Mutations at the interface of a minibinder and LigF

The target was Protein LigF from a BD1-7 clade bacterium, possibly a single domain of it: MIKIYGVCPSPFVRKALVCAELKGLAYERIDIMPGKIPDDFKAISPLGKIPAITDGDFTISDSSVICDYFEEKYPQVATAPSNPEDKARARWLEEFADTKLAETASNIFFERILRGVMMGQEPNEERVTNIVDELLPERLDYLETILPASGFMFGDDLFTVDVALTTHLINASYAGYTLDSSRWPVTAAYYNRVIEHPALQKRFDEEVAMMGAKPKAA

The starting design was a 64-residue minibinder: DENKEIIKAIKSTLRAMGPDNVDKMEEFLKEALEKYDFTDEEKKELEKFFRLLVVFYAMMLSGK

Folding the sequences together gives this model.
């Protein structure tokens, strides 16, 4: 029995959940609350981070590591390319998303949504403006040059890397960010194809109760 | 209005309890919902706030 520890709308938990669901894995979701963390959670996730999984006696954390584990142990439905060059490219793009997209797009969600709810504080609008006007455009300019004009990054099937490349922009959209499709038409079209995929829509069905609306097409 | 200030005070109290006291937050919210004459919309607002607060504490554990 697979258990997946995390909460939505965490962008990294979304990546692990979609990976498991694309592979048709049966799993139990274990919501983590800081005041009610299971006694054994540090044994499962030594850094105290989500997502984390157990698969019988095996435990591992980090969303990319979890998806790699699922790919190796449950290969019947692929969620990553198999040849070395495409696999390396997919892993590189996932690292780019986990760092350069996470540190920009997800902080729009932090400033406009999380800070107010958790701390009762106003957004740092100077930080948000810097992200929206300076930092994120640089990353989107790059994506515009490398994303496919049709389908997904490595073909017609949604892979983990496609979720990684969009998951932080999904959270930014909950905070009111909208991709400028006139400046980044390829990225906007790609984003729209990913969010319209049934596996993503299933995540949004769960998330809408908290977030008020599903992500919209760009 | 009067409920608007009560709601603000309840939210402030929930934040002040902190992530180690989520079970106490739930008890506090249940008692507040019984004590004050809130509309259905006001109850939903407070329940949504509580769910968001708890989930967002958990999201602070989110990593790559």
């Amino acid at each position: 029995m697979i258990k997946i520890y995390g909460v939505c709308p965490s962008p990294f938990v979304r990546k692990a959940l979609v990976c498991a669901e694309l592979k048709g894995l049966a799993y139990e979701r274990i919501d983590i609350m800081p005041g009610k963390i299971p006694d054994d959670f540090k044994a499962i996730s030594p850094l105290g981070k989500i997502p984390a999984i157990t698969d019988g006696d095996f435990t591992i954390s980090d969303s990319s590591v979890i998806c790699d584990y699922f790919e190796e142990k449950y290969p019947q439905v692929a969620t990553a390319p198999s040849n070395p060059e495409d696999k390396a490219r997919a892993r590189w793009l996932e690292e780019f998303a986990d760092t350069k997209l996470a540190e920009t797009a997800s902080n729009i969600f932090f400033e406009r949504i999380l800070r107010g709810v958790m701390m009762g504080q106003e957004p740092n609008e100077e930080r948000v403006t810097n992200i929206v006007d300076e930092l994120l455009p640089e990353r989107l300019d790059y994506l515009e040059t490398i994303l496919p004009a049709s389908g997904f990054m490595f073909g017609d099937d949604l892979f983990t890397v496609d979720v990684a490349l969009t998951t932080h922009l999904i959270n930014a959209s909950y905070a009111g960010y909208t991709l400028d499709s006139s400046r980044w038409p390829v990225t906007a079209a790609y984003y729209n194809r990913v969010i319209e995929h049934p596996a993503l829509q299933k995540r949004f069905d769960e998330e809408v109760a908290m977030m008020g609306a599903k992500p919209k097409a760009a | 209005d009067e409920n608007k200030e009560i709601i603000k005070a309840i939210k402030s109290t929930l934040r002040a309890m902190g992530p180690d006291n989520v079970d106490k937050m739930e008890e506090f919210l249940k008692e507040a919902l019984e004590k004050y004459d809130f509309t259905d919309e006001e109850k939903k607002e407070l329940e949504k706030f509580f769910r968001l607060l708890v989930v967002f504490y958990a999201m602070m554990l989110s990593g790559k």

All structures were computed, and each reported effect reflects a prediction model's assessment of the interface rather than a measurement.

The site was largely hydrophobic. The binder's third helix lay against target loop residues V7, P9, M33 and P34 and target helix residues F109, L114, V117, M118 and M210. From the first helix, binder R15 hydrogen bonded to the backbone of target G116 and V117. The binder's tail, residues 61 to 64, made hydrogen bonds with target S10, I50 and S63.

Step 1 changed D to Q at position 20 and L to M at position 61, and predicted binding was essentially unchanged. Either loop residue at position 20 only grazed target G35. At the end of the third helix, M61 kept the backbone hydrogen bond with target I50 but moved its packing from I50 to target I32, I37 and F41. The starting sequence remained the working design.

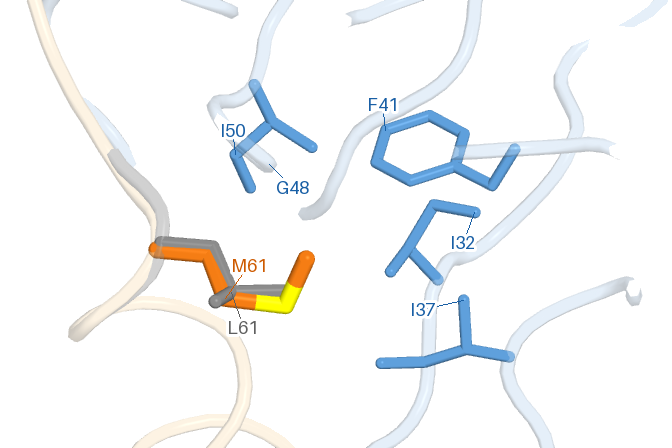
L to M at position 61 near target I32, I37, F41 and I50, with the old side chain gray, the new one orange and target residues blue. Throughout, dashed lines are the polar contacts of just the one model drawn; the description keeps to bonds found in a majority of the models.

Step 2 combined F to L at position 56 with A to T at position 58, both in the third helix, and the modelled interface held about level. L56 retained contact with target F109, V117 and M118 but no longer reached I113 or L114. T58 stayed against target V7 and added packing and a hydrogen bond to the backbone at I32. Gains and losses may have cancelled, or neither mattered much. The mutations were not kept.

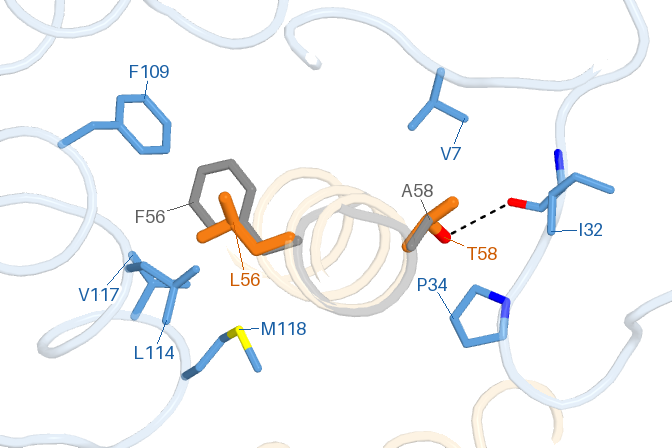
F to L at position 56 and A to T at position 58, with target V7, I32, F109, V117 and M118.

In step 3, R to I at position 15 and L to F at position 61 gave a design predicted to bind more weakly. It could not be placed reliably on the target, so its contacts were unknown. Isoleucine cannot donate the side-chain hydrogen bonds that arginine made to target G116 and V117, a plausible cause, although F61 may have contributed. Both mutations were dropped.

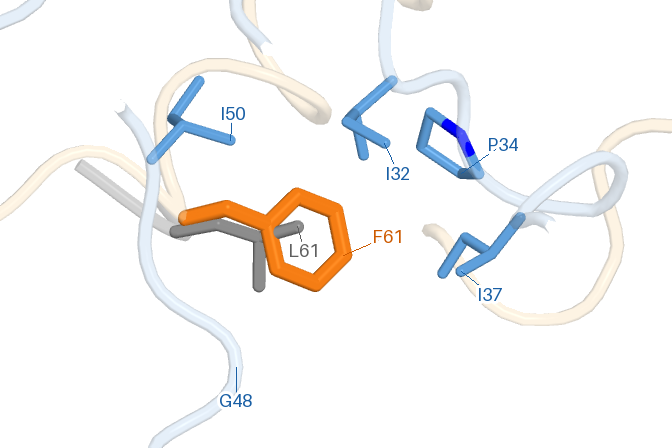
L to F at position 61, with target I32, P34, I37 and I50.

Step 4 introduced R to K at position 15 and V to L at position 55, and the modelled interface deteriorated. K15 kept the positive charge but lost the hydrogen bonds to target G116 and V117, and its packing along M118 to G120 shrank to M119. In the third helix, L55 exchanged target V7 for P9 while staying against M210. Charge alone seemed a poor substitute for arginine's broad guanidinium group, but the mutations were not tested separately. Neither was retained.

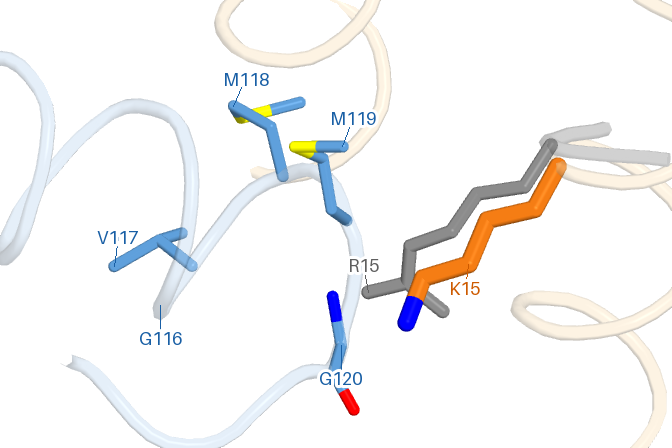
R to K at position 15, beside target G116 through G120.

Step 5 changed V to L at position 54 and K to P at position 64, and the binder was predicted to bind more tightly. The longer L54, in the third helix, extended its contact from target M33 to P34 as well. Terminal P64 gave up the salt bridges to target D62 and E95 but preserved the packing against F12 and D98 and the backbone hydrogen bond with S63. Binder P19 lost its backbone hydrogen bond with target G35. Better nonpolar fit may have outweighed these polar losses. This variant became the working design.

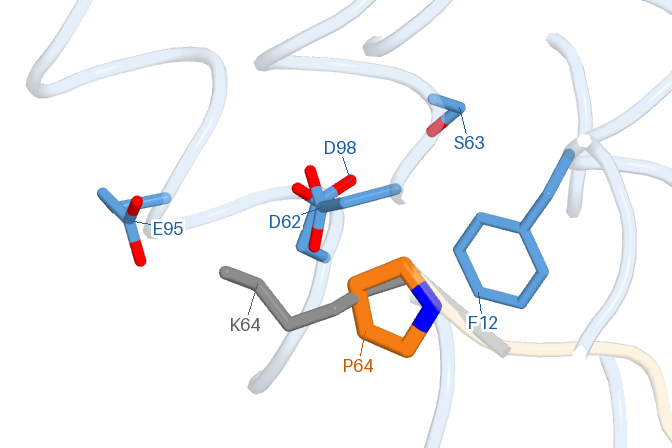
K to P at position 64, with target F12, D62, S63, E95 and D98.

Step 6 paired M to K at position 60 with P to K at position 64, and predicted binding weakened. In the third helix, M60 had rested against target L114 and M118, whereas K60 reached only M118. K64 formed salt bridges with target D62, E95 and D98 but left F12. A charge placed beside hydrophobic side chains probably carried a cost, and the salt bridges did not rescue the pair, which was discarded.

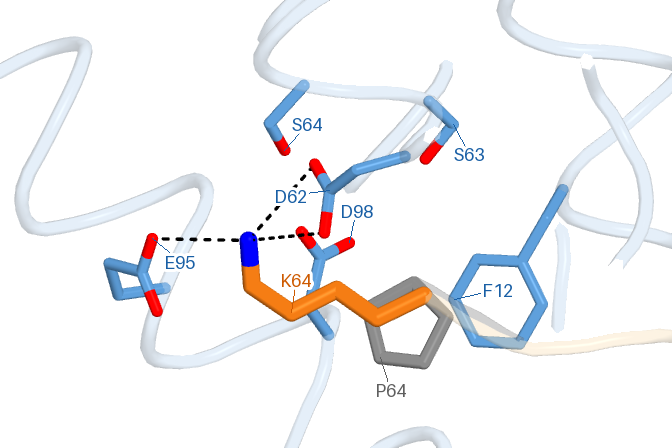
P to K at position 64, with target F12, D62, E95 and D98.

With L to I at position 52 and L to V at position 53, in step 7, the modelled interface deteriorated sharply. These third-helix leucines had lain against target M210 and V117, respectively, and their replacements scarcely reached the target. Binder R15 also lost its hydrogen bond to target V117 and its contact with M118, and binder P19 left target P34, although binder E26 gained a salt bridge to target K36. Side chains that branch next to the backbone suit helices less well than leucine and may have shifted how the binder sat. The leucines stayed.

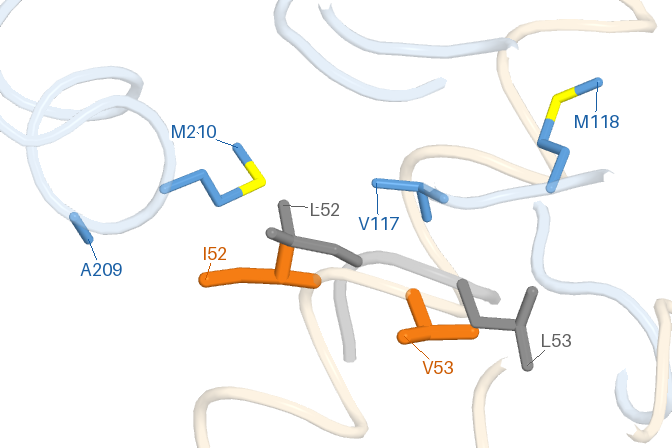
L to I at position 52 and L to V at position 53, with target V117, M118, A209 and M210.

Step 8 changed A to L at position 58 and L to F at position 61, and the variant was predicted to bind more weakly. L58 added target I32, M33 and P34 to alanine's contact with V7, and F61 kept the backbone hydrogen bond with target I50. Binder P19 traded contact with target P34 for a backbone hydrogen bond with G35, and binder D23 gained a salt bridge to target K36. The contacts, mostly gains, did not explain the result. The working design was unchanged.

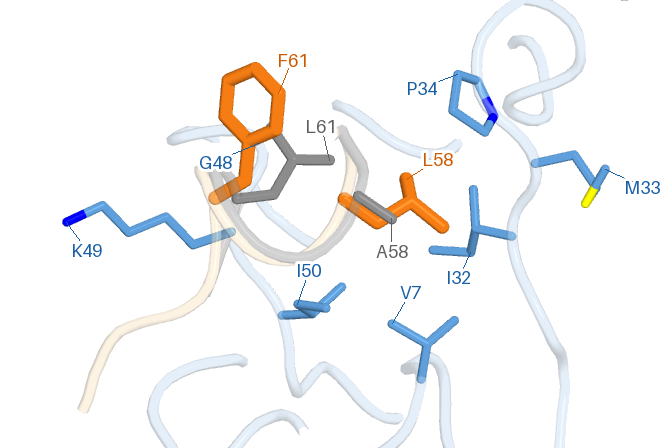
A to L at position 58 and L to F at position 61, with target V7, I32, M33, P34 and I50.

Step 9 made two loop mutations, P to D at position 19 and S to P at position 62, and predicted binding was far weaker. D19 only brushed target P34, against which proline had packed. P62 touched target K49 in place of serine's hydrogen bond to S10, and the tail lost its backbone hydrogen bonds with target I50 and S63. Proline's constrained backbone probably pulled the tail out of alignment. Neither mutation was carried forward.

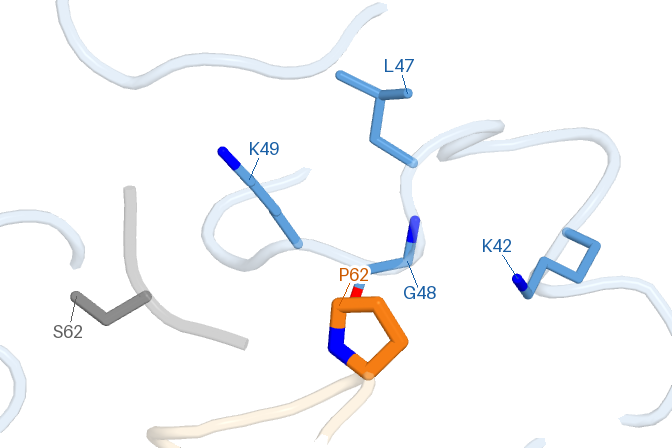
S to P at position 62, with the old binder laid onto the new pose near target K42, L47, G48 and K49.

In step 10, P to G at position 19 and L to Y at position 54 made the modelled interface deteriorate greatly. G19 formed a backbone hydrogen bond with target G35, and Y54 still met target M33, but both positions lost their packing against target P34. Reduced cover of that proline, perhaps with a more flexible binder loop, was a likely explanation. The variant was set aside.

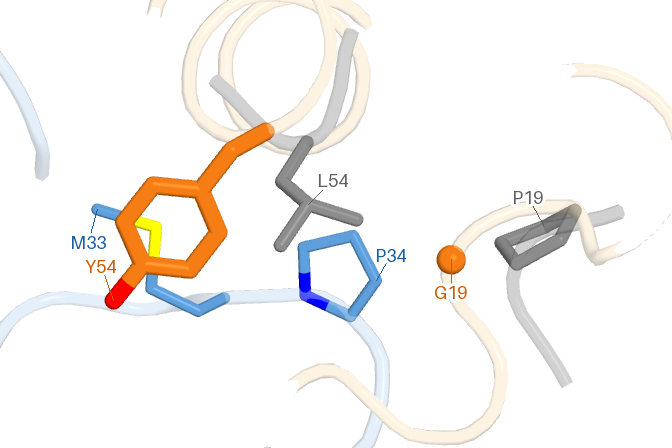
L to Y at position 54 and P to G at position 19, with target M33 and P34.

Step 11 combined K to R at position 11 with F to A at position 56, and the modelled interface improved. Position 11, in the first helix, had no stable target contact before or after. A56 still touched target V117 and M118 but gave up F109, I113 and L114. Binder R51 gained contact with target M210 and binder M60 with target F110, while binder P64 lost its backbone hydrogen bond with target S63. Removing the ring may have let the helix settle more favorably, though the smaller reduction to leucine in step 2, alongside T58, had brought no gain, and an indirect effect of R11 remained possible. Both mutations entered the working design.

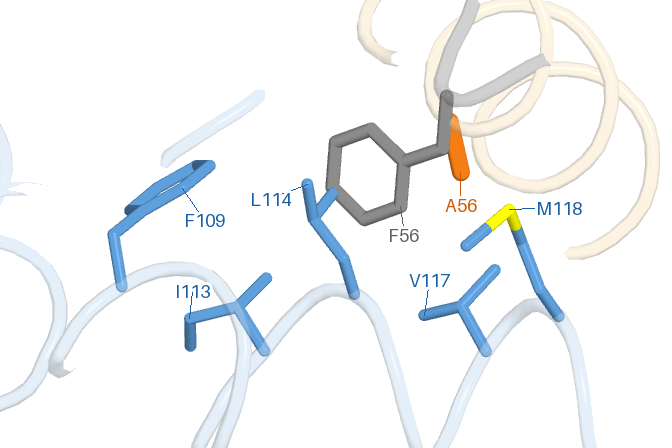
F to A at position 56, with target F109, I113, L114, V117 and M118.

Step 12 introduced M to Q at position 59 and S to V at position 62, and the binder was predicted to bind much more weakly. In the third helix, M59 had nestled against target P9, S10 and F109, whereas the polar Q59 met L114 instead. V62 touched target F12 and I50 but lacked a hydroxyl to bond with S10. Binder V55 also slipped from target V7 and M33 to P9. Losing the hold around target S10 probably outweighed the new contacts, and both mutations were rejected.

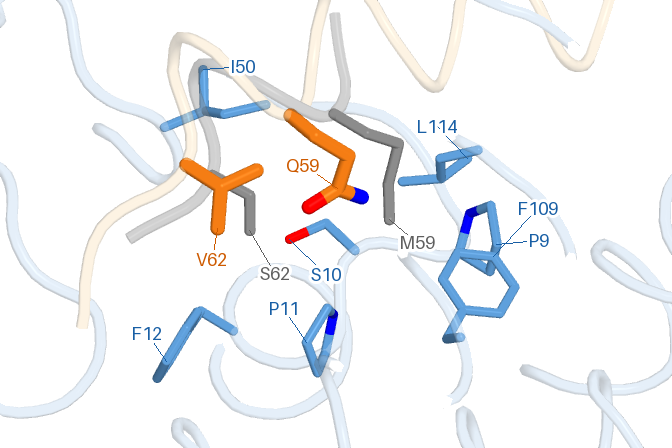
M to Q at position 59 and S to V at position 62, with target P9, S10, F12, I50, F109 and L114.

Step 13 changed V to L at position 55 and M to E at position 59, and the modelled interface deteriorated. L55 exchanged target M33 for P9. E59 hydrogen bonded to the backbone of target S10 and touched L114, but lost P9 and F109. Binder A56 and A58 parted from target V117 and V7, respectively. The new bond may not have repaid the cost of partly burying a carboxylate. The working design kept V55 and M59.

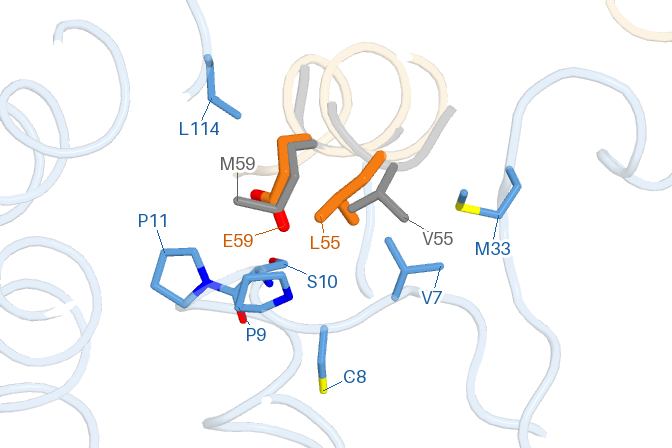
M to E at position 59 and V to L at position 55, with target V7, P9, S10, M33 and L114.

In step 14, K to H at position 48 and A to S at position 56 gave a design predicted to bind more tightly. In the third helix, K48 had only skimmed target A209 and M210, whereas H48 packed against M210. S56 kept contact with target M118 but not V117. Ring packing against methionine could account for the gain, although the contribution of serine was not isolated. Both mutations were carried forward.

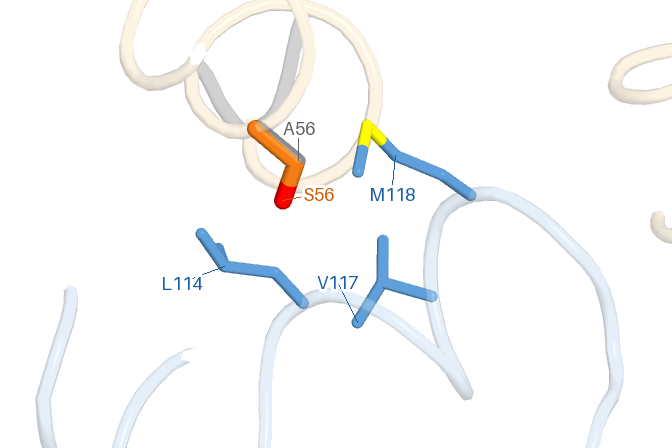
A to S at position 56, with target L114, V117 and M118.

Step 15 paired R to Y at position 15 with S to G at position 62, and predicted binding was much weaker. No dependable bound arrangement emerged. The mutations removed the side chains that had hydrogen bonded to target G116, V117 and S10, so the binder may have lost anchors in separate parts of the site at once. Neither was kept.

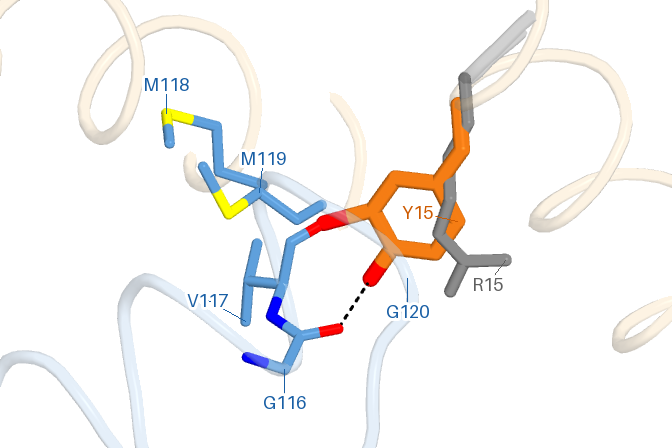
R to Y at position 15, beside target G116 through G120.

The best design was the one from step 14: DENKEIIKAIRSTLRAMGPDNVDKMEEFLKEALEKYDFTDEEKKELEHFFRLLLVSYAMMLSGP

It differed from the start in carrying R11, H48, L54, S56 and P64. Its interface was modelled with confidence, and it was predicted to bind far more tightly than the starting design.

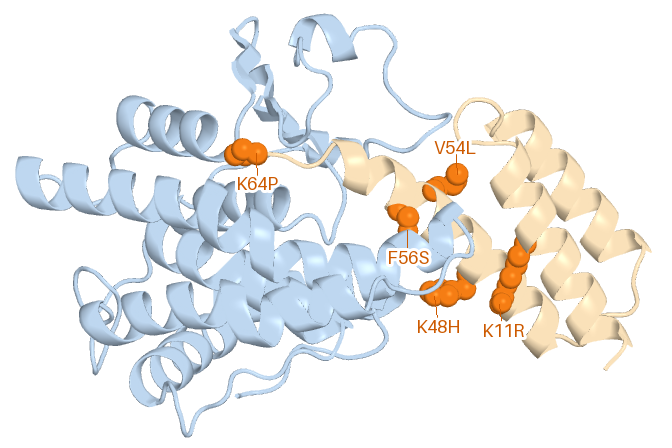
The whole final complex, with the target pale blue, the binder pale orange and the side chains that differ from the start as orange spheres.

Overall, the predictions favored a hydrophobic helix held between polar anchors, although mutations came in pairs and individual preferences remained inferences. The anchors were arginine at binder position 15, bonding to the backbone of target G116 and V117, and serine at 62, bonding to target S10 while the neighboring backbone paired with I50. Between them, the favored binder residues were leucines at 52 and 53 against target V117 and M210, valine at 55 and alanine at 58 against target V7 and M33, and methionine at 59 and 60 against target P9, F109, F110 and M118. Proline at 19 and leucine at 54 covered target P34. Histidine at 48, a small side chain at 56 and proline at 64 each accompanied a predicted gain. The predictions disfavored variants that replaced either anchor, put a polar residue at 59 or a charge at 60, used beta-branched residues at 52 and 53, or enlarged the favored side chains at 54, 55, 58 or 61. Added salt bridges did not compensate for such changes.